# Edits to a minibinder against MepB

The target was the MepB protein from Sphingobacterium.

Target sequence: MAHRKYERESQEYDAQNFDLDHLKIKYRKAKITPKKIGQFVTLWYRDAAGITTPYAGSNPIDFYIIATRKDNDVGLFIFPRSILLKHGILRGECKAGKRGFRVYPNWDIAENKQAKETQLWQKLYFIEILAGEEVDLKKAKQLLTL

Starting binder sequence: MERAVGMLLIFAFQELAGQATGSLADLERIEAVYRAFLAYERDYPAALRSLSPELRREYADSARAAREYVERERRRR

Computed backbone of the complex, before any changes:
């Protein structure tokens, strides 16, 4: 059954975990940081030694949902585990993973080549909530399909 | 996965409502999410019924709050 639980050490990003029968979903709010385009997301846990550690691709988390907001613009990224592993955000056999990463909602204007390339692949996983338009439930359903 | 879409709508409403200031932009985006609640109920009623009692309650509360927000703010304009 679906349950909401707040993570003890990630409350500043409104971190939540959800368990819908077949899907494990981790939820985060991104934050705007000074002087940088895009928004920052922390994605780590503290291991037994107290060290902040990236999540592993082998962790049983199917989707990572990242909420973004800037002024009146709002949207949600729905990232499957596989794409975050592919891009080195989750730790894997040959990838160290990252304790945080930057997301680029449609409204942010990425300026350098790396940020533009990141925004391009991230856009595929983004649901924007636009005034006067219906939320794209078909895309949301497609993204949440394993 | 259709149940997960229902949960996504709850997330979307929470993000909008949690920082709403009564602006026209807030109204229009909360209205978009309210319309999405209606579309979800129309198109995925079995998924809605299959949510846990807790999540169904949260869904119903969010949908009602979205409707009330839209009705109130449209009346004031």
């Amino acid at each position: 059954m679906a349950h909401r639980k707040y993570e003890r050490e990630s409350q500043e990003y409104d971190a939540q975990n959800f368990d819908l029968d077949h899907l494990k979903i981790k939820y985060r709010k991104a934050k705007i940081t000074p002087k940088k385009i895009g928004q920052f997301v922390t994605l780590w846990y503290r291991d037994a030694a107290g060290i902040t550690t990236p999540y592993a691709g082998s962790n049983p988390i199917d989707f990572y949902i990242i909420a973004t907001r800037k002024d009146n613009d709002v949207g949600l990224f729905i990232f499957p585990r596989s794409i975050l592993l592919k891009h080195g955000i989750l730790r894997g056999e040959c990838k160290a993973g990252k304790r945080g990463f930057r997301v680029y909602p449609n409204w942010d204007i990425a300026e350098n080549k790396q940020a533009k390339e990141t925004q391009l692949w991230q856009k595929l996983y983004f649901i924007e909530i636009l005034a006067g338009e219906e939320v794209d439930l078909k895309k949301a359903k497609q993204l949440l399909t394993l | 996965m259709e149940r997960a879409v229902g949960m996504l709508l709850i997330f979307a409403f929470q993000e909008l409502a949690g920082q709403a200031t009564g602006s026209l932009a807030d109204l229009e985006r909360i209205e978009a999410v309210y319309r999405a609640f209606l579309a979800y109920e129309r198109d995925y009623p079995a998924a809605l019924r299959s949510l846990s009692p807790e999540l169904r309650r949260e869904y119903a509360d969010s949908a009602r709050a979205a409707r009330e927000y839209v009705e109130r703010e449209r009346r004031r304009r």

All structures and binding effects described here were predicted by computation, and none was measured.

## M7F

In the first candidate, M7F replaced a binder methionine lying against target F18, L20 and I25. Its predicted binding was inferior to that of the starting sequence, which remained the working design. The ring kept F18 and L20 but lost I25, and binder L8 left target I65, suggesting that a rigid aromatic fitted poorly.

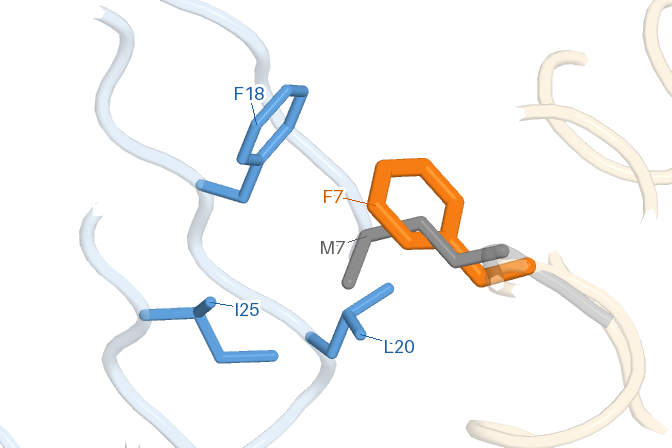
The M7F edit beside target F18, L20 and I25, with the old side chain gray, the new one orange and target residues blue. Throughout, dashed lines are the polar contacts of just the one model drawn; the text follows the consensus of the predictions, so the two can differ.

## Y40W

Binder Y40 only grazed target L137. With Y40W, the candidate likely ranked below the working design. Tryptophan made no closer contact, while binder L16 lost target I129 and binder Y44 lost target K141. The larger ring may have displaced its neighbors.

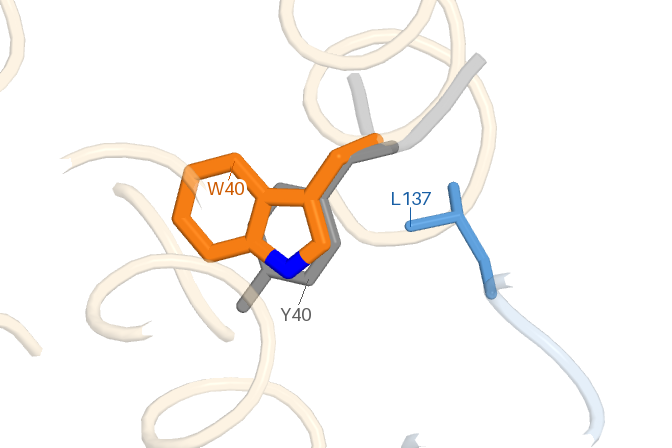
The Y40W edit beside target L137.

## E2Y, E15P and Q19Y

Binder E2 formed a salt bridge with target K141, E15 bonded to target Y27, K29 and R69, and Q19 hydrogen-bonded to R69. Edited to E2Y, E15P and Q19Y, the binder was predicted to bind much less strongly. Both tyrosines retained their partners, but proline made only glancing contacts. It may have distorted the first helix, although no edit was isolated.

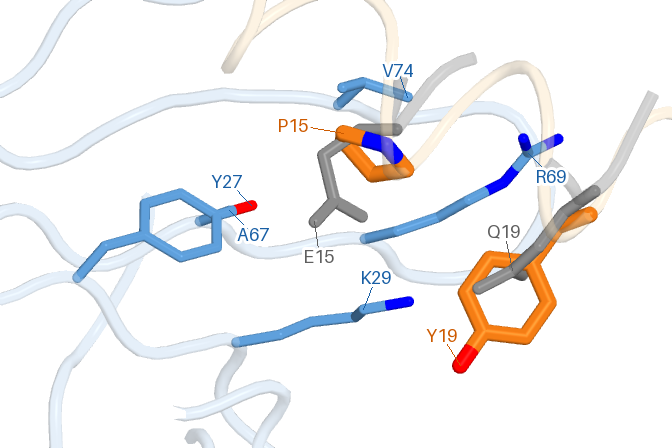
The E15P and Q19Y edits near target Y27, K29 and R69.

## L16R

Binder L16 rested on target V74 and I129. The L16R candidate appeared, in the model, to bind far less strongly than the working design. No reliable placement emerged, plausibly because this hydrophobic patch could not accommodate a charge.

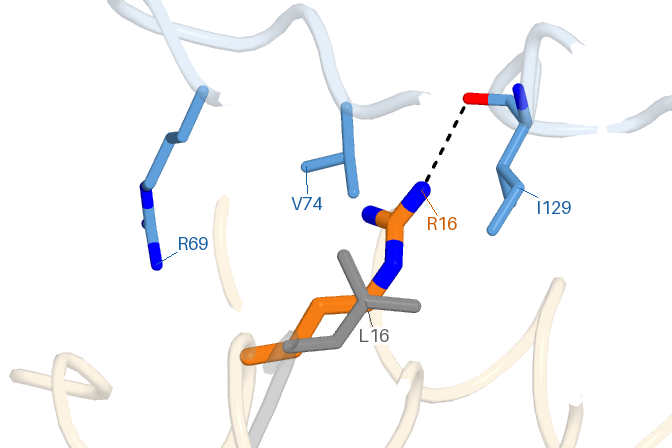
The L16R edit near target R69, V74 and I129.

## L55I

L55I altered a residue in the binder's fourth helix that touched target A2. Set against the working design, its predicted binding was inferior. Isoleucine still touched A2, and the contacts did not explain the decline.

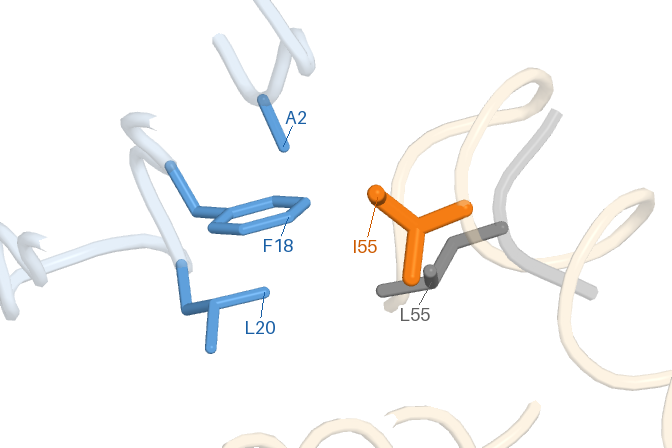
The L55I edit near target A2, F18 and L20.

## E28W

Binder E28, in the second helix, lay against target A131. With E28W, predicted binding fell far below that of the working design. The A131 contact persisted, leaving the cause unclear, though a bulky aromatic may have been unsuitable beside this target loop.

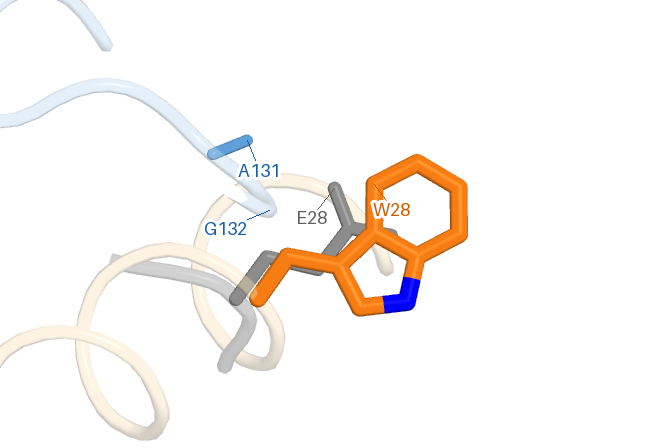
The E28W edit beside target A131 and G132.

## Q19E, A32V and A66L

This candidate combined Q19E, A32V and A66L. Binder Q19 hydrogen-bonded to target R69, A32 skimmed target I129, L130, E133 and V135, and A66 had no consistent partner. The edited binder was expected to bind less strongly. E19 exchanged the R69 hydrogen bond for a salt bridge with target K29, V32 met target A131, E133 and E134, and L66 stayed off the interface. Binder L16 and Y44 lost contacts, but no single edit could be blamed.

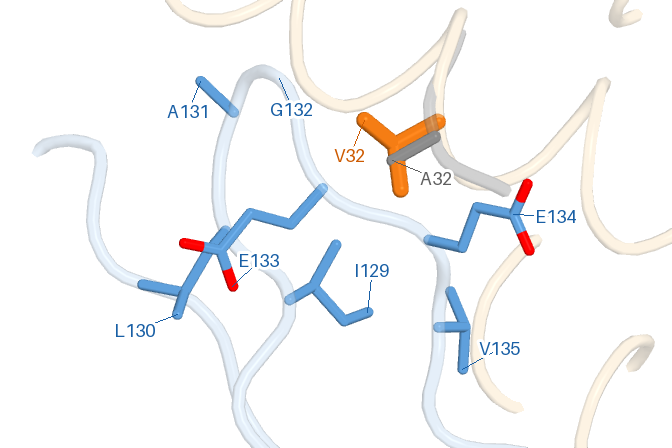
The A32V edit beside target residues I129 to V135.

## A4I

Binder A4 touched target L144. Modelling suggested that the A4I candidate bound less strongly than the working design. Isoleucine additionally reached target L20, L23 and I25, but binder F11, L16 and D26 lost target I65, I129 and R69, respectively. Extra bulk here may have levered the binder away elsewhere.

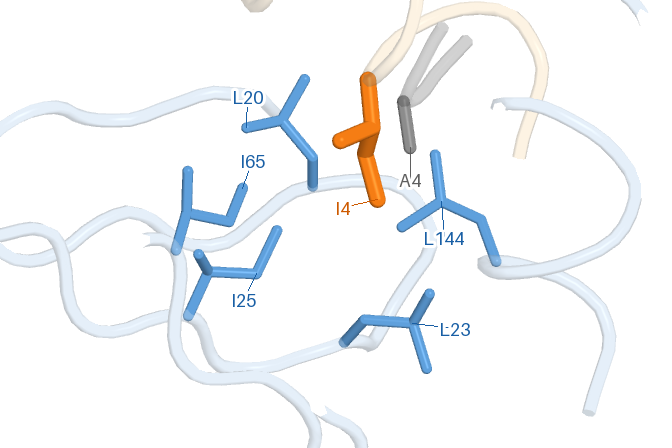
The A4I edit among target L20, L23, I25 and L144.

## E15Q

Binder E15 formed a salt bridge with target K29, hydrogen-bonded to target Y27 and R69, and touched target A67. The predicted binding of the E15Q candidate was far superior, and it became the working design.

Glutamine only brushed target R4, D14, Q16 and Y27, and the binder shifted. Binder A4 and L8 gained target L20 and binder M7 gained target D21, while A4 left target L144 and L8 left target I65 and I78. Removing the charge while keeping a helix-compatible side chain may have permitted a better overall seating, outweighing the lost bonds.

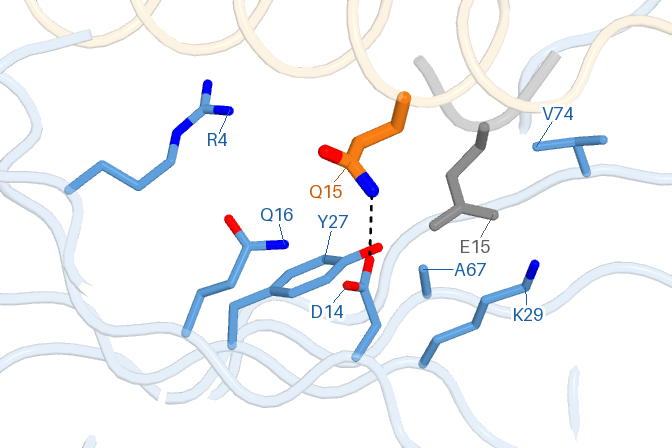
The E15Q edit near target R4, D14, Q16, Y27 and K29.

## A36P

Binder A36 lay against target V135. With A36P, the candidate likely ranked far below the working design. The model could not place it with confidence. Proline lacks the amide hydrogen needed for helical bonding and probably disrupted the second helix.

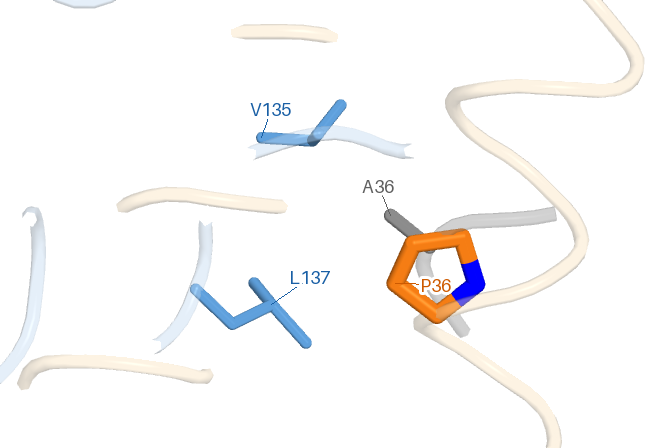
The A36P edit near target V135 and L137.

## L9A, A25L and R29Y

Binder L9 touched target L137 and A25 touched target N72. Binder R29 contacted target D71 and V74 and lay near the like charge of target R69. With L9A, A25L and R29Y, the binder was predicted to bind much less strongly. L25 kept N72, Y29 hydrogen-bonded to the target backbone from D71 to D73, and binder D26 regained its R69 salt bridge. A9 lost L137, a plausible but unisolated cause.

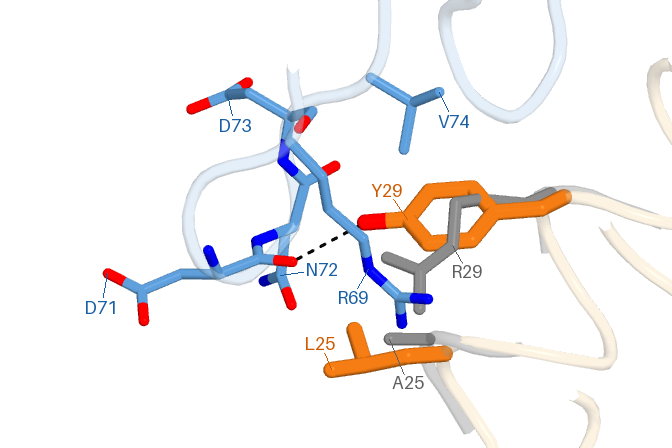
The R29Y and A25L edits near target R69, D71, N72, D73 and V74.

## M1S

The binder's N-terminal M1 lay against target L23, L144 and T145. The M1S candidate appeared to bind more strongly in the model and became the working design. Serine hydrogen-bonded to target D21 and made a backbone hydrogen bond with L144, which binder A4 also touched again. The smaller residue probably let the terminus settle closer.

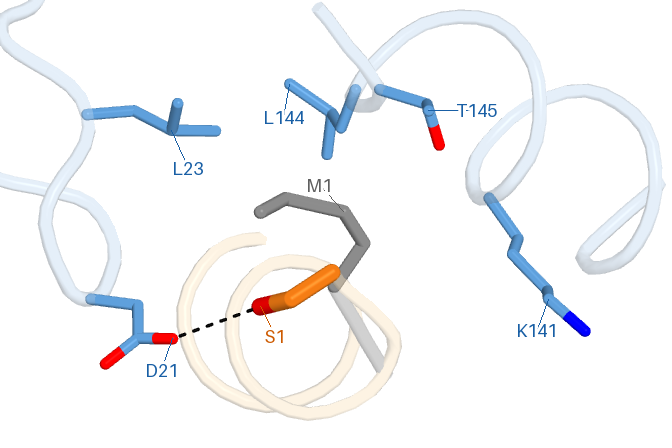
The M1S edit near target D21, L23, L144 and T145.

## M7W, A25K and Y40H

Binder M7 touched target M1, L20 and D21, A25 touched target N72, and Y40 now rested on target L137. Predicted binding with M7W, A25K and Y40H was far inferior to that of the working design. W7 lost D21, K25 added target A131, and H40 lost L137. Binder S1 and A4 also left target L144. Aromatic crowding at position 7 would agree with M7F, but the other edits may have contributed.

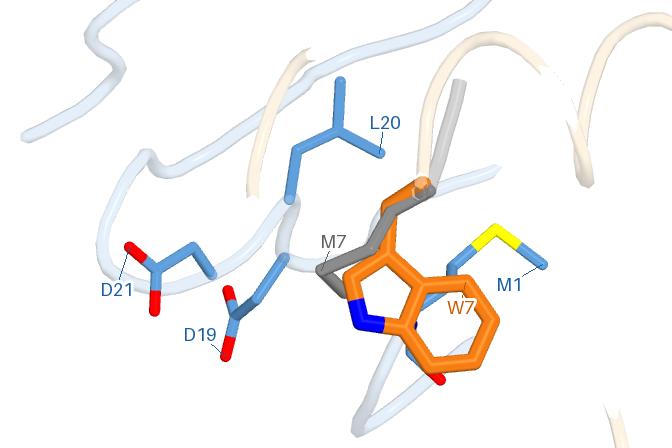
The M7W edit near target M1, L20 and D21.

## M7Q, R29I and A32V

Binder M7 still touched target M1, L20 and D21, R29 sat on target V74 near positively charged target R69, and A32 grazed target I129, L130 and V135. With M7Q, R29I and A32V, the candidate was predicted to rank above the working design, and all three edits were carried forward.

Q7 kept L20 and hydrogen-bonded to the D21 backbone. I29 covered V74 and I129, V32 met I129 and target A131, and binder D26 paired with R69 again. Relieved repulsion and better hydrophobic contact may both have helped. Credit could not be divided, and A32V had also appeared in a candidate predicted to be weaker.

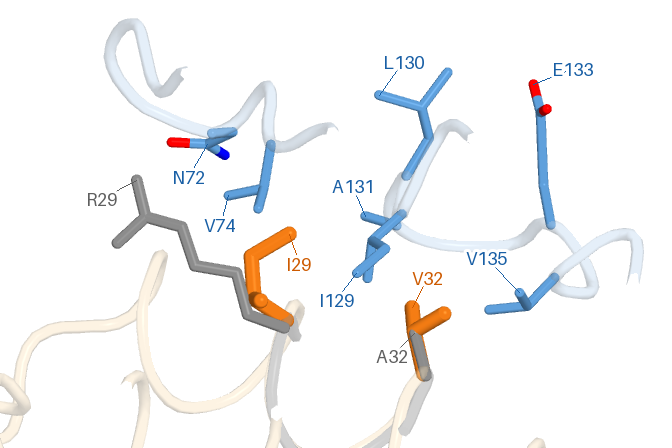
The R29I and A32V edits near target V74, I129 and A131.

## A4K, F11Q and A25E

Binder A4 touched target L20 and L144, F11 lay among target M1, R4, Q16, F18 and Y27, and A25 touched target N72. Edited to A4K, F11Q and A25E, the binder was expected to bind far less strongly. Its position could not be established. A long, charged residue in the tight hydrophobic site at position 4 and loss of the F11 ring were both plausible causes.

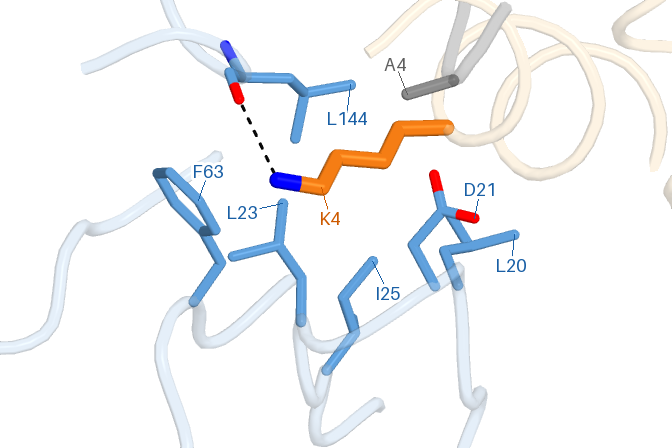
The A4K edit near target L20, L23, I25 and L144.

## S1A

Binder S1 hydrogen-bonded to target D21 and L144. The S1A candidate appeared to bind about as strongly in the model, and serine was retained. Alanine lost those bonds but rested on target K141, L144 and T145, suggesting that small size mattered more than the hydroxyl.

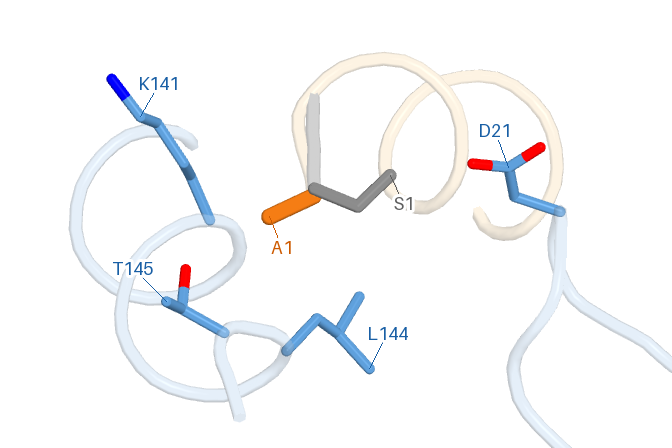
The S1A edit near target D21, K141, L144 and T145.

## L8K, I10L and E28R

Binder L8 touched target L20 and L76, I10 touched target M1, and E28 touched target A131. With L8K, I10L and E28R, predicted binding was far inferior to that of the working design. The binder docked differently, with K8 by target N72 and I129 to A131, R28 by target L23 and L144, and L10 without a consistent partner. Lysine may have been excluded from the hydrophobic site of L8, though it was not tried alone.

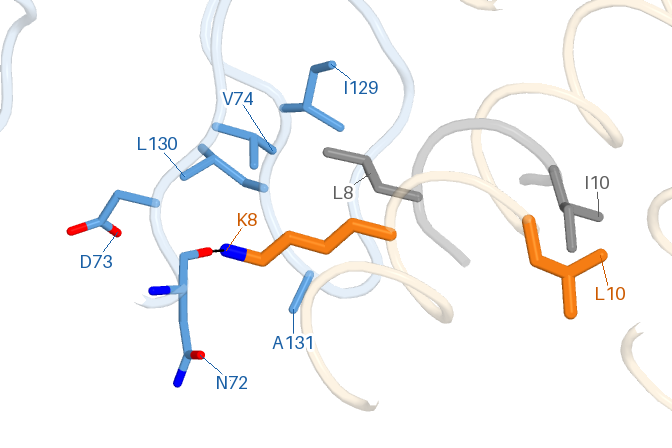
The L8K and I10L edits near target N72, I129 and A131, with the earlier binder superimposed.

## E28R

This candidate carried only E28R, at the binder residue touching target A131. It likely ranked alongside the working design, and glutamate was retained. Arginine kept A131, although binder I29 lost target I129. Either charge seemed tolerable here, which implicated L8K or I10L in the preceding result.

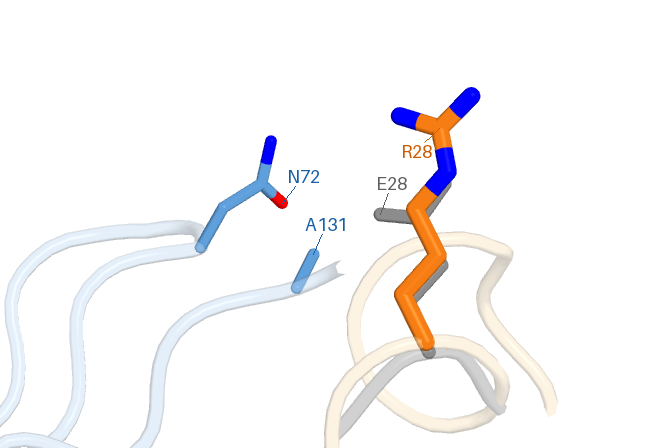
The E28R edit near target N72 and A131.

## Overall best design

The best design carried M1S, M7Q, E15Q, R29I and A32V. It was predicted to bind far more strongly than the starting binder, with a confidently modelled interface.

Final sequence: SERAVGQLLIFAFQQLAGQATGSLADLEIIEVVYRAFLAYERDYPAALRSLSPELRREYADSARAAREYVERERRRR

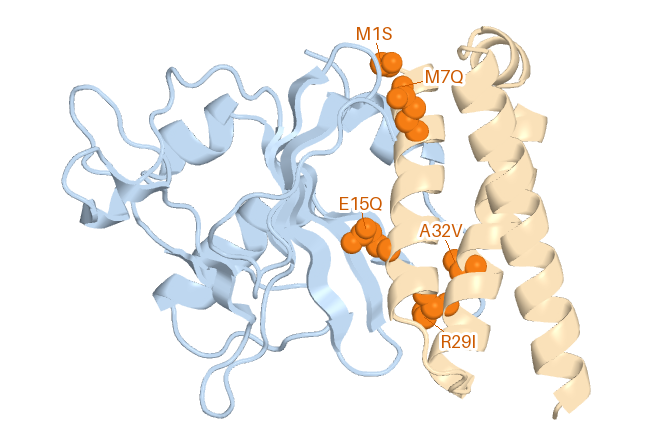
The final complex, with the target pale blue, the binder pale orange and side chains differing from the start as orange spheres.

## What the predictions favored

The binder's first two helices carried most of the interface. In the first, the predictions favored a small residue at position 1, alanine at 4 beside target L20 and L144, and glutamine rather than glutamate at 15, the edit with the largest gain. Leucine at 16 was preferred to arginine. Evidence from combined edits also supported keeping binder L8 on target L20 and L76, L9 on target L137, and F11 on target F18 and Y27, with glutamine at 7 beside target D21.

In the second helix, the favored combination placed branched hydrophobic residues at 29 and 32 against target V74, I129 and A131, and kept alanine at 36 on target V135. Salt bridges joined binder E2, R3 and D26 to target K141, D21 and R69, respectively, although their individual value was not established.

The predictions disfavored helical prolines, charges facing hydrophobic patches, isoleucine at 4 or 55, phenylalanine at 7, and tryptophan at 28 or 40. New contacts at an edited residue were a poor guide unless the rest of the binder also stayed well seated.